The target is a DNA/RNA-binding protein Alba-like domain-containing protein from Ogataea, possibly one domain of it: MDEAVLKHLQRVPNLEQVVVRKNDGIKEKLDVLLSKCEQTPANIVLMAENEGIQKLLTIVEIMKRKHPTHQQFNKLTYREKSREASGPQDELRLQKPIKMPILYIYLHIGTDDSKTIDMDELKSQLADADWSCQSSSN

The starting design is a 68-residue helical minibinder: NSFLRIILKQYKRILRRLIKNGGDLSPDLKEEISRFIDKIEKGDYELDLDILIEAARLFRRLIEEIEN

Co-folded model of the target and the binder:
């Protein structure tokens, strides 16, 4: 995961990091994620690139169904990479930058009875860093 | 935002296929998915993460009904 993005979450205690890939098994990934939620509050940042984004979105909706008390924050970003400059002859072609989409989702699951996180301050910090708070499903 | 449109079209294709092949699906869910597909085809939406999350919710509900 990009360290600059993870820095936005540096105040979050016990942050679990999970990468979702296109070829991951949904059930296997869910089993890992649900085990991380056995002690609440649970703090999980998920990331997917390209075709893995659909699977990430599906897994997160399943997670939210199983844990009605949650908050979700999203950051959609891109990595620009020139694939067409692989050799001198590629310099003669019209080149477009290739944008690789990357989706980050931070899930806060359960109730923080011990107030280990100032959620209002965290929400403000995340908004300043272009994270969006996902409105409650319903 | 061409990538978001690709993902949305993938969800639309999957949802359409599943309601066509799902004989015992709840009529309310089929209707809701049909309205979502119609909205996408008419372009009556904002292309952002929210419409993709709506698609993912419908897909989750479909999976739950198929497994029952």
């Amino acid at each position: 995961m990009d360290e600059a993005v993870l820095k936005h979450l540096q105040r979050v205690p016990n942050l679990e990091q999970v990468v979702v890939r296109k070829n991951d098994g949904i059930k296997e990934k869910l089993d890992v994620l649900l085990s991380k939620c056995e002690q609440t509050p649970a703090n999980i940042v998920l990331m997917a690139e390209n075709e893995g984004i659909q699977k990430l979105l599906t897994i997160v909706e399943i997670m939210k169904r199983k844990h009605p008390t949650h908050q979700q924050f999203n950051k959609l970003t891109y990595r620009e990479k020139s694939r067409e400059a692989s050799g001198p002859q590629d310099e003669l072609r019209l080149q477009k930058p290739i944008k690789m989409p990357i989706l980050y989702i931070y899930l806060h699951i359960g109730t923080d009875d011990s107030k280990t996180i100032d959620m209002d301050e965290l929400k403000s910090q995340l908004a300043d860093a272009d994270w969006s708070c996902q409105s409650s499903s319903n | 935002n061409s990538f978001l449109r690709i993902i949305l079209k993938q969800y639309k294709r999957i949802l359409r296929r599943l309601i066509k092949n799902g004989g015992d699906l709840s009529p309310d869910l089929k209707e809701e998915i049909s309205r979502f597909i119609d909205k996408i085809e008419k372009g009556d939406y904002e292309l952002d993460l929210d419409i993709l999350i709506e698609a993912a919710r419908l897909f989750r509900r479909l999976i739950e009904e198929i497994e029952n």

The binder's first and third helices lie against a helical stretch of the target that runs from hydrophobic Ile53 and Leu57, past polar Gln54 and Thr58, to charged Glu61, Lys64 and Arg65. Target strands add Asn74, Leu76, Pro101 and Leu103, and a loop adds Gln134 and Ser137. All structures and binding changes here come from computation, not from experiment. Each variant is compared with the template, the best design so far, and its substitutions are kept only if it becomes the new template.

## Variant 1: Tyr11Phe/Lys12Tyr

In the binder's first helix, Tyr11 hydrogen-bonds to target Thr58 and the backbone of Gln54, while Lys12 has no steady contact. Predicted affinity decreases sharply, and the model cannot place the binder reliably. Phenylalanine lacks the bonding hydroxyl, but the damage could also come from the new ring at position 12.

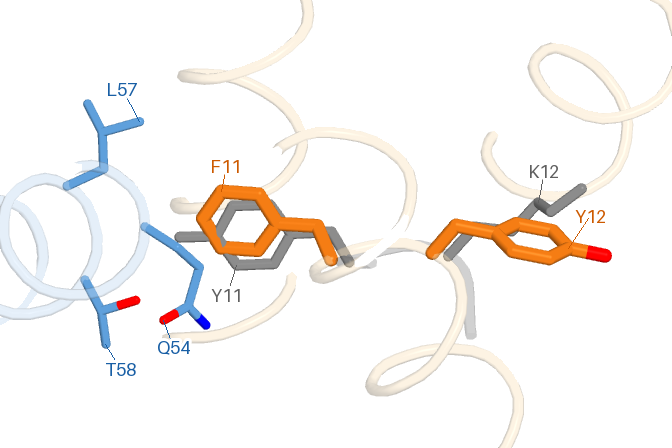
Tyr11Phe/Lys12Tyr near Gln54, Leu57 and Thr58, with old side chains in gray, new ones in orange and target residues in blue. Each close-up shows one of several predicted models, with close polar atoms joined by dashes; only those that persist from model to model count as bonds in the text.

## Variant 2: Leu49Ile/Arg57Lys

In the third helix, binder Leu49 rests against target Asn74 and Leu103, and binder Arg57 forms a salt bridge with target Glu61. The pair ranks far worse, with no dependable binding mode. Both substitutions are conservative, so leucine's shape, arginine's reach or both may matter.

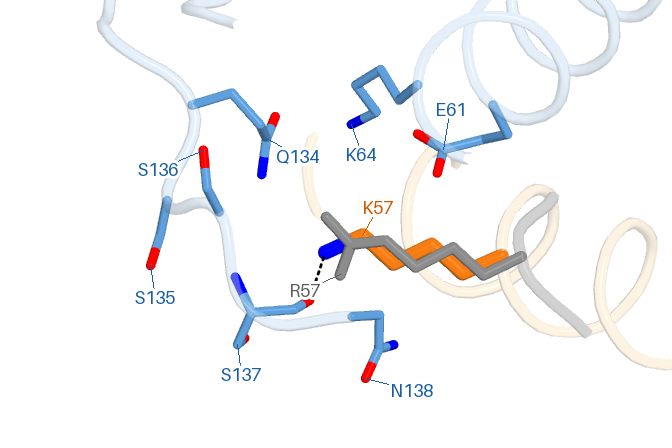
Arg57Lys with target Glu61, Lys64 and Gln134 through Asn138.

## Variant 3: Phe3Tyr/Ile63Tyr

Binder Phe3 contacts target Asn50, Ile53 and Pro101, while Ile63, in the third helix, has no regular partner. Predicted affinity increases, and this becomes the template. Tyr3 lies against target Tyr78, Lys99 and Pro101 and hydrogen-bonds to the Lys99 backbone. Tyr63 reaches target Ile26, Leu30 and Ile62. Either the added bond or the wider hydrophobic coverage could be responsible.

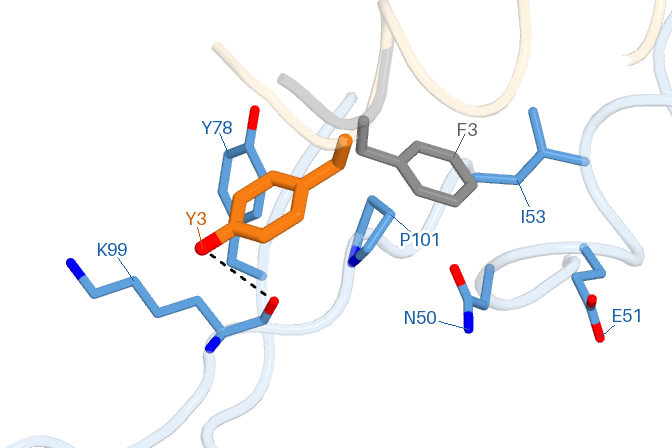
Phe3Tyr among target Asn50, Ile53, Tyr78, Lys99 and Pro101.

## Variant 4: Leu49Gly/Leu52Tyr

Binder Leu49 covers target Asn74 and Leu103, and binder Leu52 meets target Leu57. The result is a large predicted loss, with the binder's position uncertain. Glycine removes a hydrophobic side chain, and tyrosine may be too bulky for its slot.

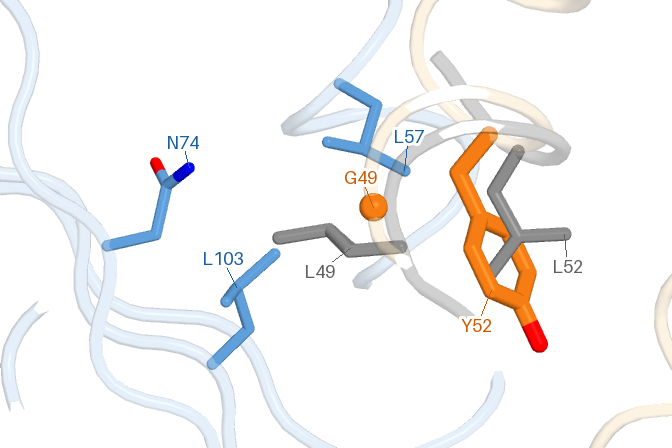
Leu49Gly/Leu52Tyr laid onto the template's pose, near target Leu57, Asn74 and Leu103.

## Variant 5: Asp50Thr/Glu64Trp

Binder Asp50 hydrogen-bonds to target Gln134, and binder Glu64 pairs with target Arg65. The change is computed to be strongly unfavorable. Thr50 holds no contact, and Trp64 only grazes target Ile62 and Arg65. Two polar links are gone, which a new bond from binder Arg57 to the target's Ser137 backbone apparently cannot offset.

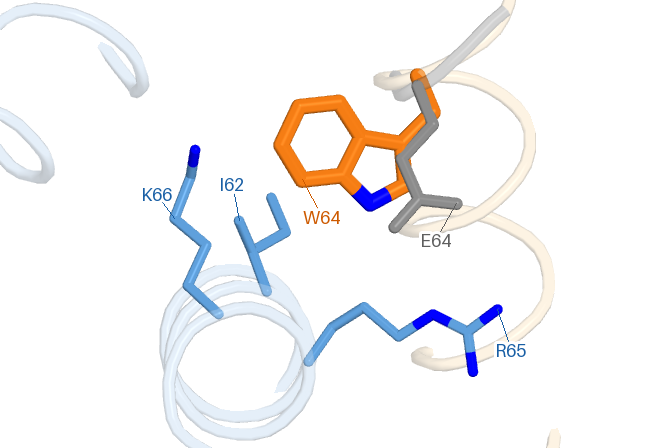
Glu64Trp beside target Ile62, Arg65 and Lys66.

## Variant 6: Tyr63Phe/Glu64Pro

Binder Tyr63 sits on target Ile26, Leu30 and Ile62, next to the salt bridge from Glu64 to target Arg65. This variant ranks much worse and yields no trustworthy complex. Proline removes the charge and tends to break helices, making it the likelier cause, though it is not tested alone.

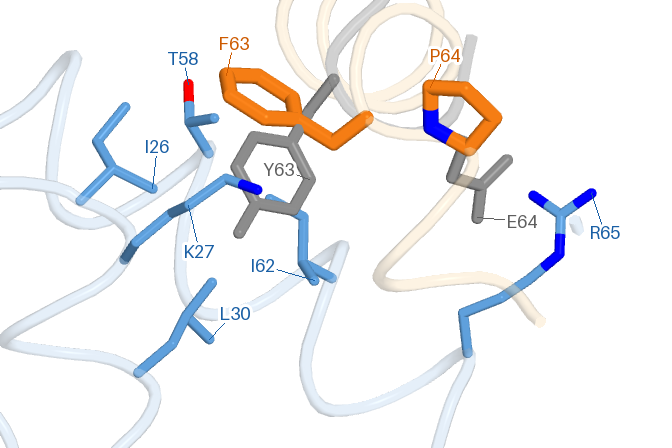
Tyr63Phe/Glu64Pro near target Ile26, Leu30, Ile62 and Arg65.

## Variant 7: Asn1Asp

Asn1, at the binder's tip, only brushes target Tyr78. Predicted affinity decreases. Asp1 gains a hydrogen bond to Tyr78, while binder Arg57 loses touch with target Asn138. These contacts do not clearly explain the result, but they show that an extra bond need not help.

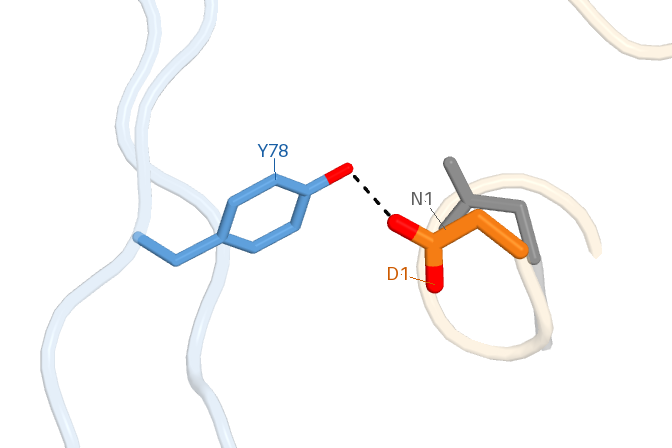
Asn1Asp beside target Tyr78.

## Variant 8: Leu49Lys/Arg57Leu

Binder Leu49 lies on target Asn74 and Leu103, while binder Arg57 contacts target Glu61 and Asn138. A steep predicted loss follows, and no reliable arrangement emerges. Placing charge at a hydrophobic contact and removing it from a salt bridge could each be costly.

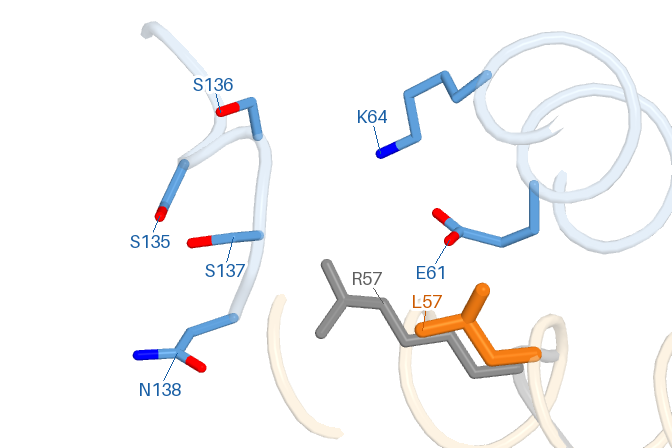
Arg57Leu laid onto the template's pose, near target Glu61, Lys64 and Asn138.

## Variant 9: Tyr11Trp/Ile53Tyr

Binder Tyr11 bonds to target Gln54 and Thr58, and binder Ile53 leans on target Gln134. The combination is computed to be unfavorable. Trp11 now meets target Ile53 and Leu57, and Tyr53 stays on Gln134. The larger rings seem to shift the binder: despite new first-helix contacts, its Leu52 leaves target Leu57 and its Arg57 loses the salt bridge to Glu61.

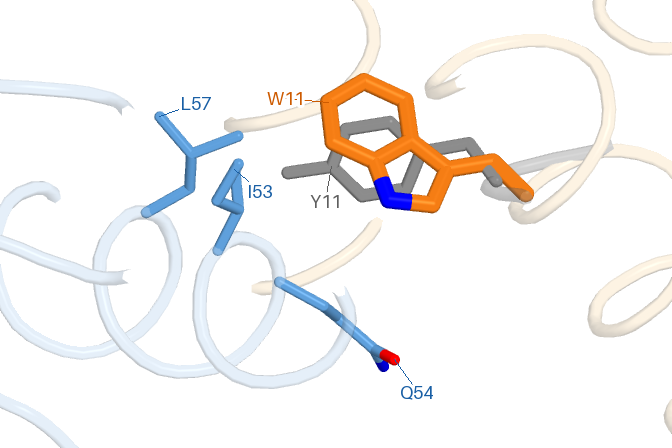
Tyr11Trp near target Ile53, Gln54 and Leu57, with the old binder laid onto the new pose.

## Variant 10: Leu4Ile/Asp50Leu

Binder Leu4 touches target Leu76, and Asp50 bonds to target Gln134. The variant ranks worse. Ile4 keeps its partner, but Leu50 has none, and binder Tyr11 loses its bond to target Thr58. Lost polar contacts may contribute, as may a subtly different fit at position 4.

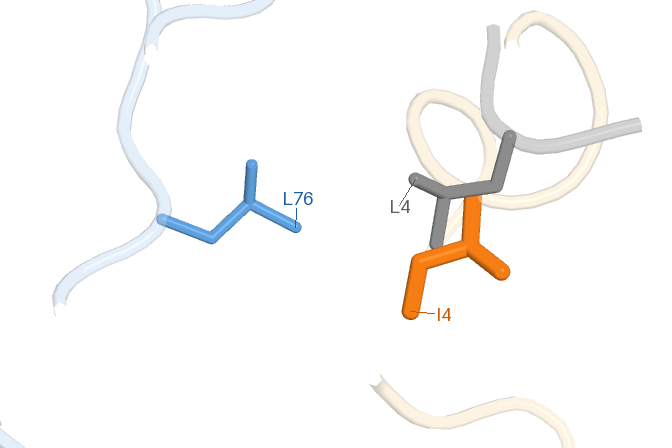
Leu4Ile against target Leu76.

## Variant 11: Ile14Ser/Asp38Lys

Binder Ile14 just skims target Gln54, and Asp38, in the second helix, makes no lasting contact. The pair brings a predicted gain and becomes the template. Neither new residue holds onto the target, and binder Tyr11 loses its bond to target Thr58, so the contacts offer no explanation.

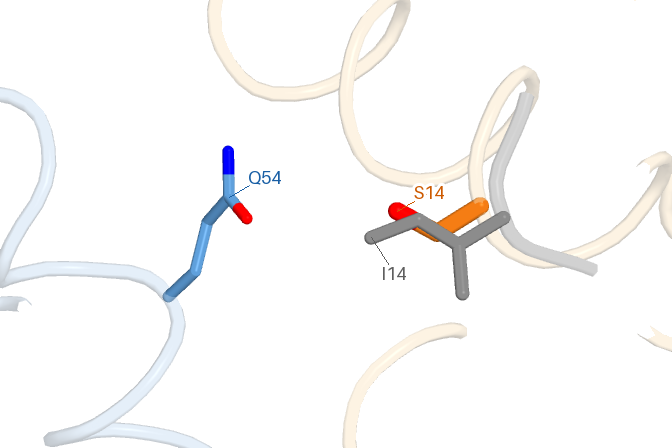
Ile14Ser near target Gln54.

## Variant 12: Arg57Tyr/Arg60Tyr

Both binder arginines form salt bridges with target Glu61, although Arg57 is also near the like charge of target Lys64, and Arg60 near that of Arg65. Predicted affinity decreases greatly, and the binder finds no convincing placement. Glu61 is left without either positive partner, and two rings may also crowd the surface.

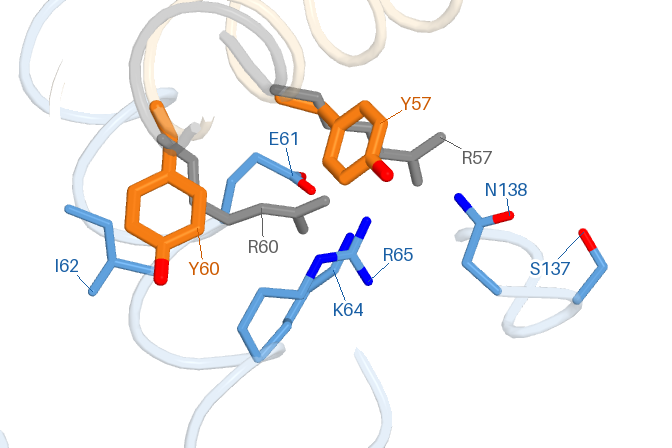
Arg57Tyr/Arg60Tyr around target Glu61, Ile62, Lys64 and Arg65.

## Variant 13: Gln10Glu/Phe59Gly

Binder Gln10 and Phe59 make only glancing contact with target Gln54 and Thr58, respectively. Predicted affinity is essentially unchanged. Glu10 has no steady partner, Gly59 remains marginal, and binder Asp50 loses its bond to target Gln134. The ring at position 59 seems to contribute little.

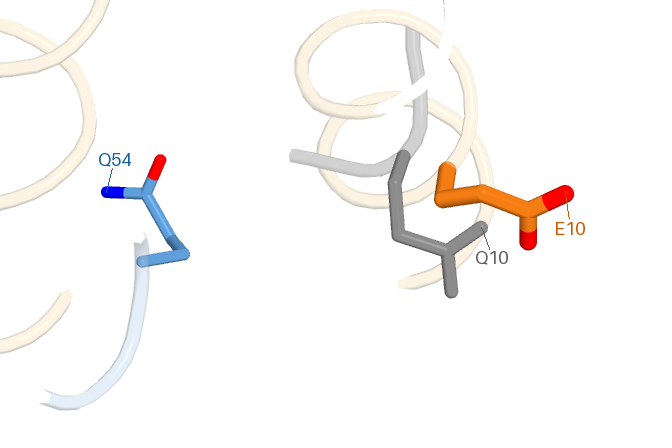
Gln10Glu near target Gln54.

## Variant 14: Arg60Ala

Binder Arg60 pairs with target Glu61 and lies against Ile62 and the like-charged Arg65. The variant ranks about level with the template. Ala60 still touches Glu61 and Ile62. Elsewhere, the binder regains Tyr11's bond to Thr58 and loses Asp50's to Gln134. Arg60 therefore looks dispensable, perhaps because attraction and repulsion cancel.

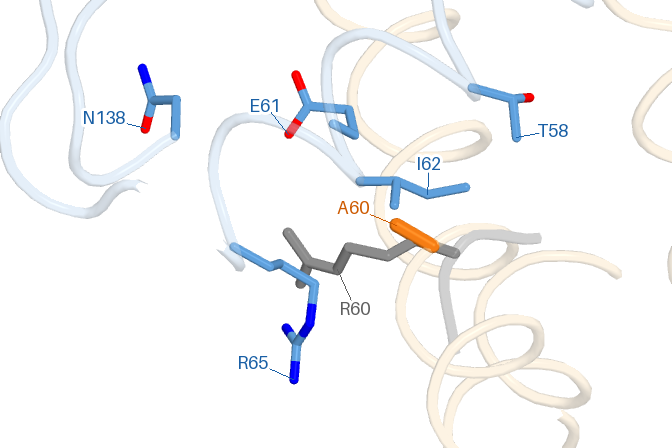
Arg60Ala near target Thr58, Glu61, Ile62 and Arg65.

## Variant 15: Tyr63Glu/Glu64Asn

Binder Tyr63 covers target Ile26, Leu30 and Ile62, and Glu64 pairs with target Arg65. The outcome is a major predicted loss, with the complex poorly defined. Glutamate is a poor match for that hydrophobic patch, and asparagine cannot form the salt bridge. Either could account for the drop.

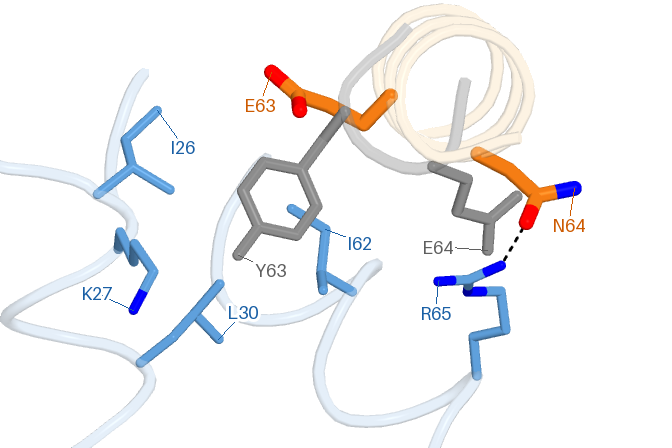
Tyr63Glu/Glu64Asn near target Ile26, Leu30, Ile62 and Arg65.

## Variant 16: Phe59Glu

Binder Phe59 hardly reaches target Thr58. Predicted affinity increases markedly, making this the template. Glu59 settles against Thr58 and hydrogen-bonds to both it and target Gln54. Binder Tyr11 regains its Thr58 bond, Tyr63 trades target Leu30 for Thr58, and Gln10 meets target Glu51, although Arg60 loses its salt bridge. A carboxylate probably suits this spot because it accepts hydrogen bonds from the target's amide and hydroxyl, which neither phenylalanine nor glycine side chains can do.

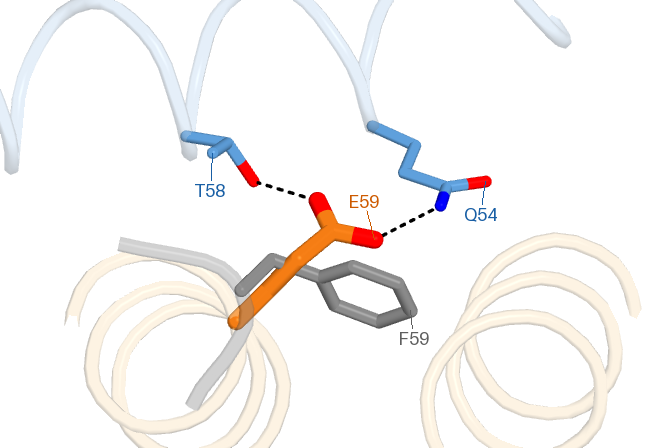
Phe59Glu with target Gln54 and Thr58.

## Variant 17: Gln10Ile/Tyr11Phe

Binder Gln10 touches target Glu51 and bonds to Gln54, while Tyr11 bonds to target Gln54 and Thr58 and rests on Leu57. The change is computed to be roughly neutral. Ile10 contacts Glu51 and Gln54, Phe11 stays on Gln54 and Leu57, and binder Glu59 loses its Thr58 bond. The hydroxyl at position 11 appears optional here, so the loss in variant 1 may reflect Lys12Tyr or the earlier template.

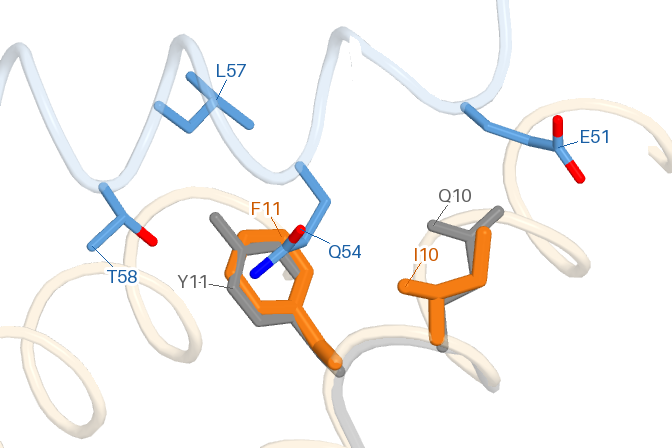
Gln10Ile/Tyr11Phe near target Glu51, Gln54, Leu57 and Thr58.

## Variant 18: Ser14Ile/Arg35Ala

Binder Ser14 scarcely touches target Gln54, and Arg35, in the second helix, has no stable contact. This pair ranks worse. Ile14 presses on Gln54, Ala35 makes no contact, and binder Gln10 loses its bond to Gln54. That lost bond or an indirect effect of removing Arg35 could be the cause.

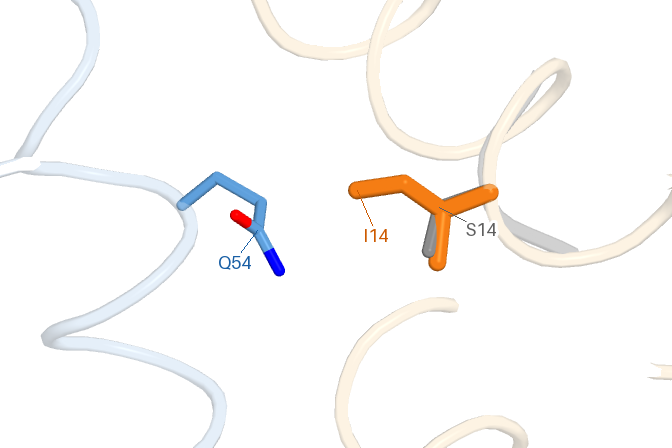
Ser14Ile beside target Gln54.

## Variant 19: Tyr11Phe/Ser14Ile

Binder Tyr11 bonds to target Gln54 and Thr58, with Ser14 at the fringe of Gln54. Predicted affinity holds about steady. Phe11 keeps its contacts with target Gln54 and Leu57, Ile14 meets Gln54, and binder Gln10 gains a bond to the target's Glu51 backbone. Isoleucine at position 14 is thus not always harmful, suggesting that the second-helix substitutions may have mattered in variants 11 and 18.

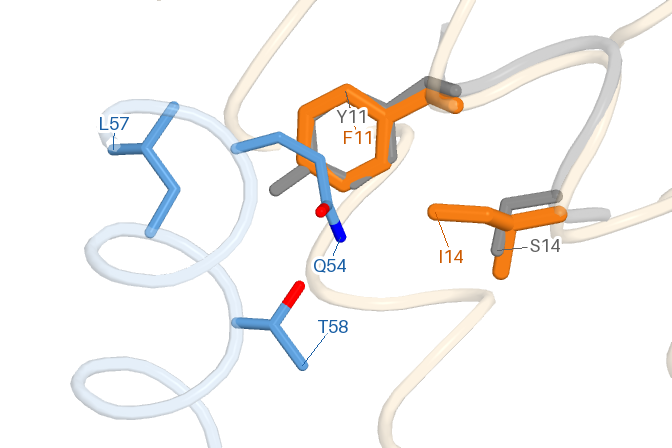
Tyr11Phe/Ser14Ile near target Gln54, Leu57 and Thr58.

## What the predictions favor

The best design is variant 16: NSYLRIILKQYKRSLRRLIKNGGDLSPDLKEEISRFIKKIEKGDYELDLDILIEAARLERRLYEEIEN

It carries Phe3Tyr, Ile14Ser, Asp38Lys, Phe59Glu and Ile63Tyr, ranks far better than the start and has a confidently modelled interface.

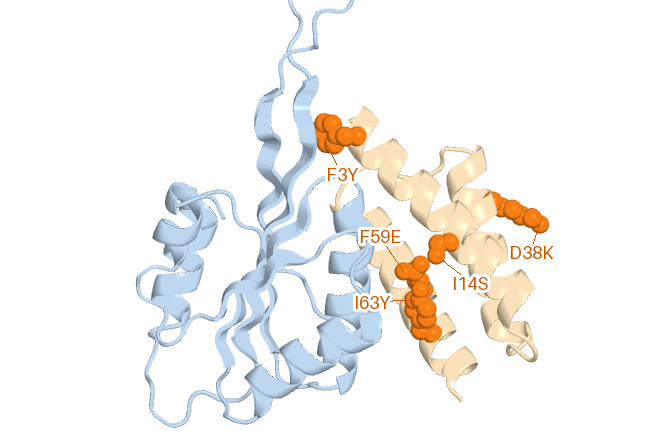
The final complex, with the target in pale blue, the binder in pale orange and side chains that differ from the start as orange spheres.

The clearest preference is for glutamate at binder position 59, hydrogen-bonding to target Gln54 and Thr58. It is the only predicted gain traced to a single substitution. The predictions also favor tyrosines at binder positions 3 and 63, introduced together, which finish against target Tyr78 and Pro101 at one end and Ile26 and Thr58 at the other. Ser14 and Lys38 form another favorable pair, for unclear reasons.

Binder Leu49 and Leu52 supply hydrophobic cover for target Leu57 and Leu103, while binder Arg57 and Glu64 complement target Glu61 and Arg65. Every variant altering these four brings a large predicted loss, though none changes one alone. Leu4 and Asp50 also seem worth keeping, on weaker evidence. Binder position 11 accommodates tyrosine or, in the last template, phenylalanine, and position 60 tolerates alanine.

The predictions argue against removing those complementary charges, putting charge on the hydrophobic contacts, introducing proline into the third helix, enlarging binder positions 11 and 53 together, or placing aspartate at position 1.